Changes to a minibinder against an IclR family regulator

Our target was a putative IclR family transcriptional regulator from Actinomycetes.

Target sequence: MRIGVRLWELASRASPTRDLRDAAMPFLEDLHAVVGHHVQLGVLEDDEVLFIERLSNPGAVINVTRIAGRLPLHASSSGLVLLANASADLQDRILRRPLTSYTANTISDPKTLRTVLAEIRRTGVAVCPGFIHDDALGIAVPLKDSAGGVAAALSVIVPCADNPMAHIPALQAAAHGIRRELGRPLVPAPPER

Starting binder: SRREELEIILRAFEAHLRQAVEKLEERLASGEQSVEEPIDEYAEDLRKAVRFLARQLRAFLAN

The two are predicted to dock like this:
């Protein structure tokens, strides 16, 4: 997107924030080195998750996400994190749609989905064993911007046999690190007080 | 809180070390005749865990 470079230059003069991808990439690389398989960065777009970064290994567990791919909000770990923190209007729209079942584990009941979203808001993590593919475990955490809103979801896709508790602290640490990096100015801002 | 964030960073590091040991144990139990490859992989896993830890600590302490 050519316009994005120009806008970034203007924002640098006015107390800029870093682009999400630039701030996240070093953390994604180091997370991927310790987790393997897939590490993904997803954003909310058009009632779906749009994956804007993916790091993968040869021999990684099956991941149905393609480059620049999209996944439904109700069935993916990234989607559930984004949906849990989204507007009431979006949540209502998704809850009123048919919730496609991809596997026996997919959440397809609106009451169950509402409960899961509330739990994700409370715990800050979505754990999705075999929701889209039986062999894959998705784990996601929210990436908060400097204002405290959820700007994206950080996720890993690993084999279903993995213990999710083995990955959650690394995801949380990376998310905290990315949030701190997003809060750092590219040029020192003048005092506001 | 900053203490809670530091505890998460340290828990992630502990989990990475535990995973590295478990992977080494599985490789050795698989009946491989040479231990050199599993040991080299273990060392590399430790280097990756330390690199992850250092990145998190650097970000944590810079703010």
């Amino acid at each position: 997107m050519r316009i994005g470079v120009r806008l970034w230059e203007l924002a640098s003069r006015a107390s800029p924030t870093r682009d999400l991808r630039d701030a996240a990439m070093p953390f994604l690389e180091d997370l991927h080195a310790v987790v393997g398989h897939h590490v993904q960065l997803g954003v909310l777009e058009d009632d779906e998750v749009l994956f804007i970064e993916r790091l993968s290994n040869p021999g990684a567990v099956i991941n149905v996400t393609r480059i620049a791919g999209r996944l439904p909000l109700h069935a993916s770990s990234s989607g559930l994190v984004l949906l849990a923190n989204a507007s009431a209007d979006l949540q209502d729209r998704i809850l009123r749609r048919p919730l496609t079942s991809y596997t026996a584990n997919t959440i397809s009941d609106p009451k169950t989905l509402r409960t899961v979203l509330a739990e994700i808001r409370r715990t800050g993590v979505a754990v999705c064993p075999g929701f889209i593919h039986d062999d894959a475990l998705g784990i996601a955490v929210p990436l908060k911007d400097s204002a405290g809103g959820v700007a994206a979801a950080l996720s890993v896709i690993v084999p279903c046999a993995d213990n999710p508790m083995a990955h959650i602290p690394a995801l949380q640490a990376a998310a905290h690190g990315i949030r701190r990096e997003l809060g750092r100015p590219l040029v020192p801002a003048p005092p506001e007080r | 809180s900053r203490r809670e964030e530091l505890e998460i960073i340290l828990r992630a590091f502990e989990a990475h070390l535990r995973q590295a040991v478990e992977k080494l144990e599985e490789r050795l139990a698989s009946g491989e005749q040479s231990v050199e490859e599993p040991i080299d992989e273990y060392a590399e896993d430790l280097r990756k865990a330390v690199r992850f830890l250092a990145r998190q600590l650097r970000a944590f302490l810079a703010n």

Every structure and binding effect described here was predicted by computation, and none was measured.

Round 1. We assessed E5Q, Q19N and F60D, and this binder was predicted to fall far below the template, our best design so far and at this point the starting one. The binder's E5 had rested against target H176 and formed a salt bridge with R180, while its Q19 had hydrogen-bonded to the backbone of target A166. The variant could not be placed reliably. Losing either polar link may have hurt.

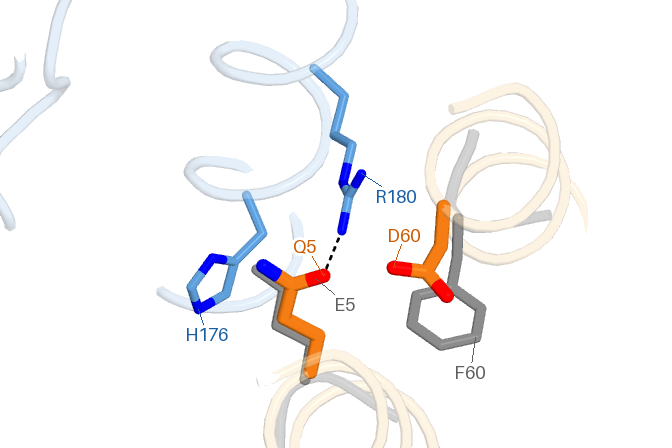
E5Q and F60D near target H176 and R180, with old side chains gray, new ones orange and target residues blue. Throughout, dashed lines are the polar contacts of just the one model drawn; a bond that most other predictions lack is treated as absent in the text.

Round 2. Once E5N, I8L and N63W were in the sequence, predicted affinity was far lower. Binder I8 had lain across target P169, Q172 and A173, and N63 had only grazed R180. No dependable pose emerged. Position 5 had again lost its charge, a plausible cause that neither round isolated.

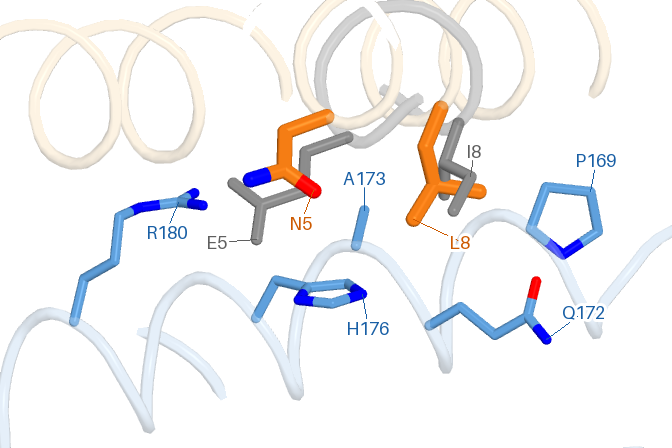
I8L and E5N with target P169, Q172, A173, H176 and R180.

Round 3. Within the binder, I8N and F60G sharply decreased predicted affinity, leaving the binding position uncertain. Asparagine may have suited the largely nonpolar patch around target P169 poorly. F60 had scarcely reached the target, but glycine there could have weakened the binder's second helix.

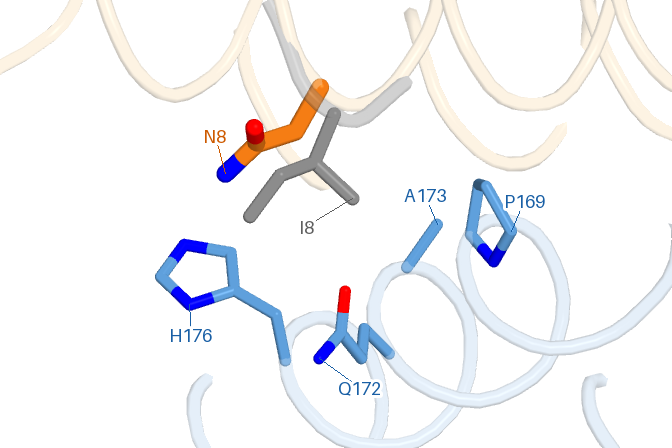
I8N beside target P169, Q172, A173 and H176.

Round 4. Relative to the template, A49M, R51N and R55Y seemed to strongly disfavor the modelled complex. Both arginines had formed salt bridges with target D30, and R55 had also lain against P26 and F27. With no trustworthy pose to inspect, we can only infer that neutral replacements left D30 short of partners.

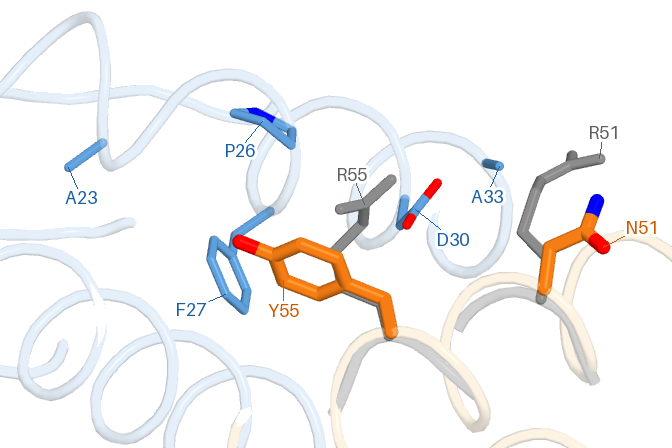
R55Y and R51N, overlaid on the earlier pose, with target A23, P26, F27, D30 and A33.

Round 5. We assessed I8T and R51K, and the binder was predicted to outperform the template, which it replaced. Threonine, branched like isoleucine but smaller, kept the contacts with target P169, Q172 and A173, and lysine kept the bridge to D30. Binder A15 now met target A166, while Q19 lost its hydrogen bond there. These contacts did not clearly explain the gain.

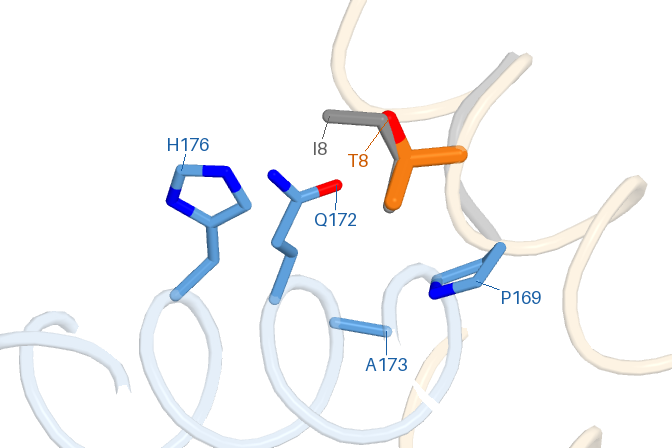
I8T beside target P169, Q172, A173 and H176.

Round 6. Once Q56N was in the sequence, predicted affinity was higher, and we carried it forward. The shorter amide still touched target F27 and A173, though binder R55 lost its hydrogen bond to the P26 backbone. This single change earned the credit. Perhaps it fitted more easily, but the contacts offered no clear reason.

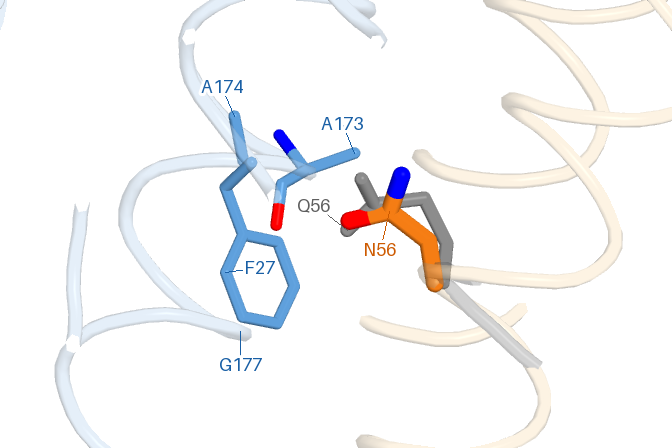
Q56N with target F27, A173, A174 and G177.

Round 7. Within the binder, A15L, H16N and N63G increased predicted affinity, and all three entered the template. Alanine had only brushed target A166, whereas leucine settled against both A166 and P169. N16 kept histidine's contact with V34, and G63 grazed R180. Binder F52 lost touch with target A173, and N56 with F27. Leucine's added nonpolar contact was a plausible benefit, though never tested alone.

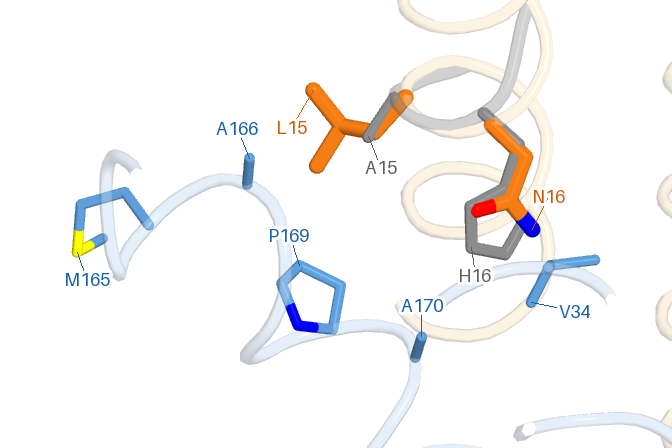
A15L and H16N with target V34, M165, A166, P169 and A170.

Round 8. Relative to the template, R2N and R11M seemed to leave the modelled binding about the same, so neither was kept. Asparagine replaced a like-charge approach to target R180 with a hydrogen bond, and methionine lay on P169 as arginine had. The tidier electrostatics brought no evident net gain.

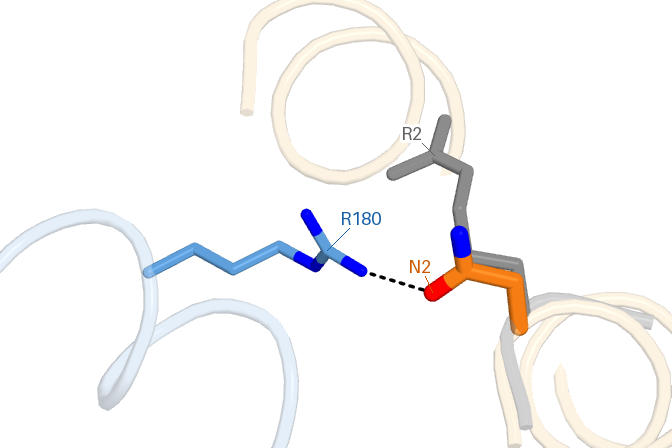
R2N beside target R180.

Round 9. We assessed F52E, A59V and F60V, and the binder was predicted to do far worse than the template. The binder's F52 had nestled among target D30, L31, V34, A170 and A174, and its A59 had touched F27. No reliable complex appeared. A carboxylate in that mostly nonpolar site, next to acidic D30, was the likeliest problem.

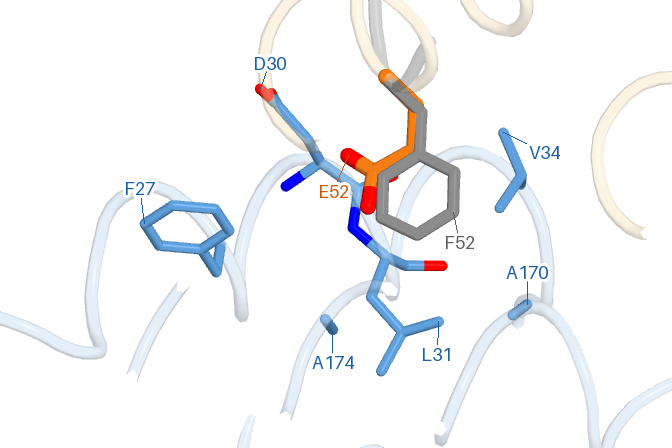
F52E, overlaid on the earlier pose, with target F27, D30, L31, V34, A170 and A174.

Round 10. Once R11K, A12G and F52I were in the sequence, predicted affinity was far lower. The binder moved: I52 now lay against target S101, Y102 and T103, G12 grazed Y102, and K11 had no lasting partner. Losing both the aromatic ring and the A12 methyl, which had touched P169 and A170, may have left the original site poorly filled.

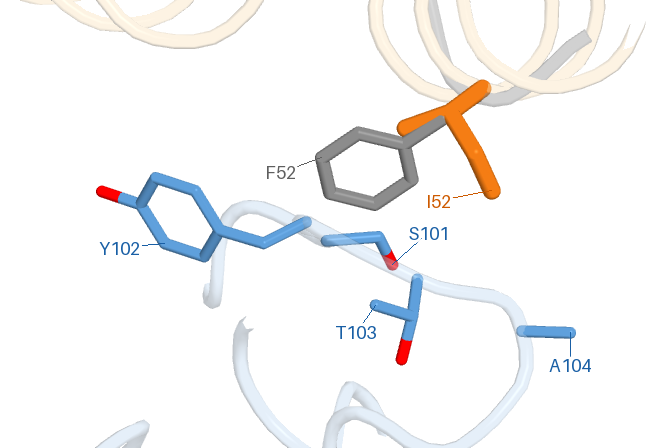
F52I, with the old binder overlaid on the new pose, near target S101, Y102, T103 and A104.

Round 11. Within the binder, E5D, A12K and F52I greatly decreased predicted affinity, and no pose was convincing. Aspartate kept the charge but shortened the reach toward target R180, lysine added bulk against P169 and A170, and the ring at 52 was gone again. Any of these could have contributed.

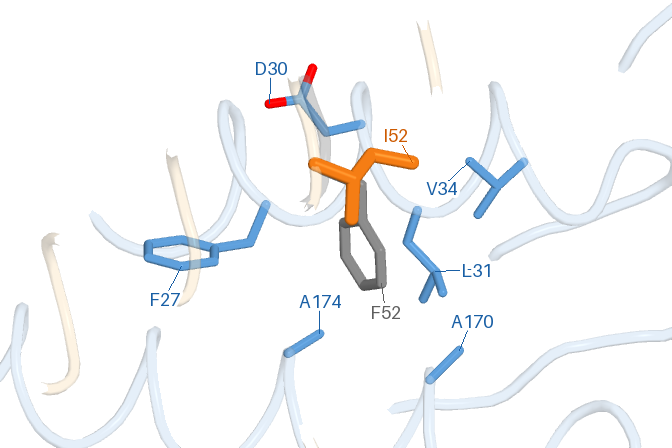
F52I, overlaid on the earlier pose, with target F27, D30, L31, V34, A170 and A174.

Round 12. Relative to the template, T8I, A12I and A59L seemed to strongly disfavor the modelled complex, whose arrangement became uncertain. The starting design had accommodated I8, so suspicion fell on the enlarged alanines, which may have crowded target P169 and A170 on one side and F27 on the other.

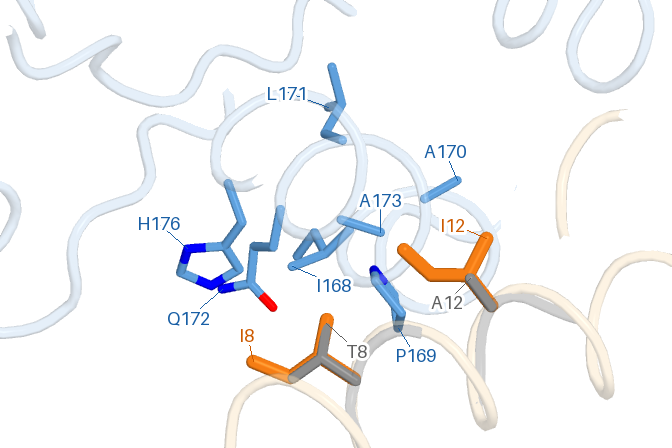
T8I and A12I, overlaid on the earlier pose, with target I168 through A173 and H176.

Round 13. We assessed L15F, K51R and R55G, and the binder was predicted to underperform the template. Phenylalanine kept leucine's contacts and added target M165. However, R51 touched D30 without a salt bridge, and G55 gave up both its bridge and its P26 contact, only skimming F27. Those losses probably outweighed anything the ring offered.

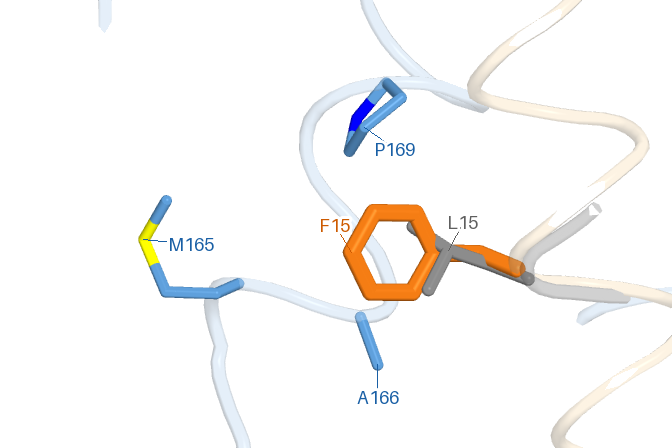
L15F with target M165, A166 and P169.

Round 14. Once A12D was in the sequence, predicted affinity was far lower, and the binder had no dependable placement. Here a single change sufficed. Alanine had sat against target P169 and A170, where a larger, charged group would presumably be cramped and cut off from water.

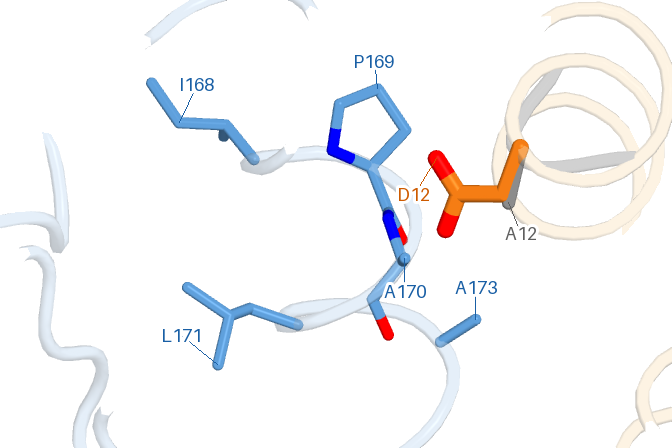
A12D, overlaid on the earlier pose, with target I168, P169, A170, L171 and A173.

Round 15. Within the binder, Q19E, Y42F and A49I hardly altered predicted affinity, and the template stayed. E19 only brushed target H167, position 42 still had no steady partner, and I49 made fuller contact with V34 than alanine had. Even new hydrogen bonds, from binder E5 to target H176 and from R55 to the P26 backbone, yielded no overall advantage.

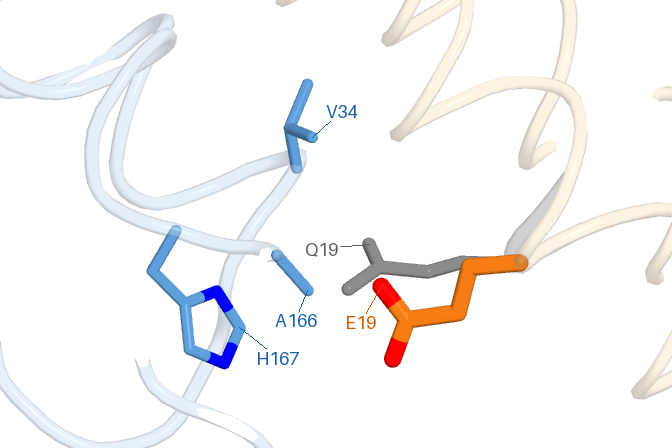
Q19E near target V34, A166 and H167.

Round 16. Relative to the template, I9F, R11W and R55Y seemed to strongly disfavor the modelled complex, and no credible pose remained. I9 had just reached target A173, and R11 had rested on P169. Bulky rings may have crowded that face, while tyrosine at 55, as in round 4, could not supply a salt bridge to D30.

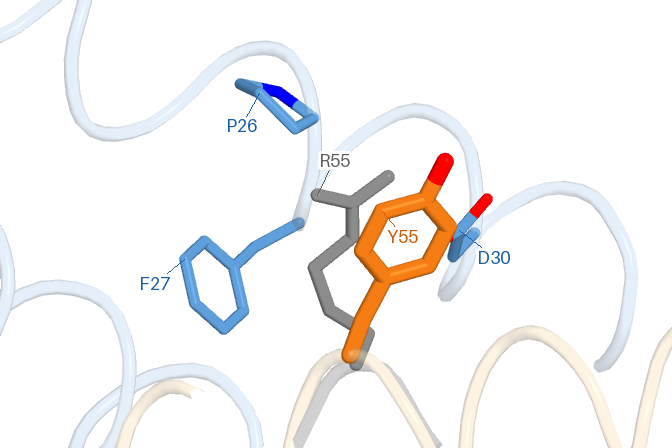
R55Y, overlaid on the earlier pose, with target P26, F27 and D30.

The best design came from round 7 and carried I8T, A15L, H16N, R51K, Q56N and N63G. It was predicted to bind far better than the starting design, with a confidently modelled interface.

Final binder: SRREELETILRAFELNLRQAVEKLEERLASGEQSVEEPIDEYAEDLRKAVKFLARNLRAFLAG

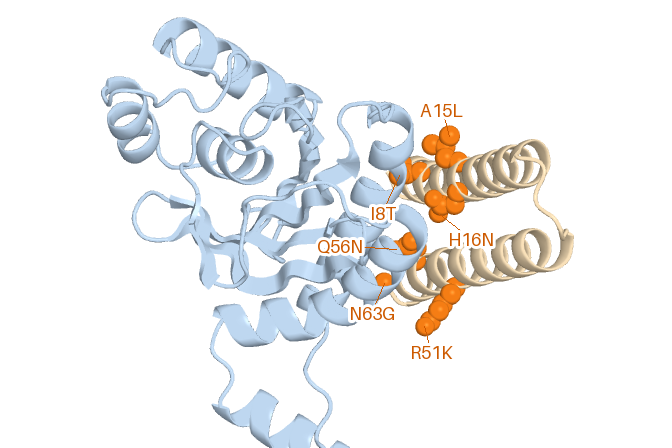
The whole final complex, with the target pale blue, the binder pale orange and side chains that differ from the start as orange spheres.

So what did this target want? The predictions favored two helices presenting a closely fitted, mostly nonpolar face. On the binder's first helix, that meant a compact T8, a small A12 and a hydrophobic L15 around target P169, with N16 against V34. On the second, it meant an aromatic F52 among L31, V34, A170 and A174, a short N56 against A173 and a small A59 against F27. Complementary charges flanked this face, with binder K51 and R55 meeting target D30, and E5 meeting R180.

The predictions argued against acid at position 12. Less directly, since those changes came in groups, they argued against resizing A12, enlarging A59, replacing F52 or giving up the salt bridges. Extra contacts alone were no guarantee of better predicted binding.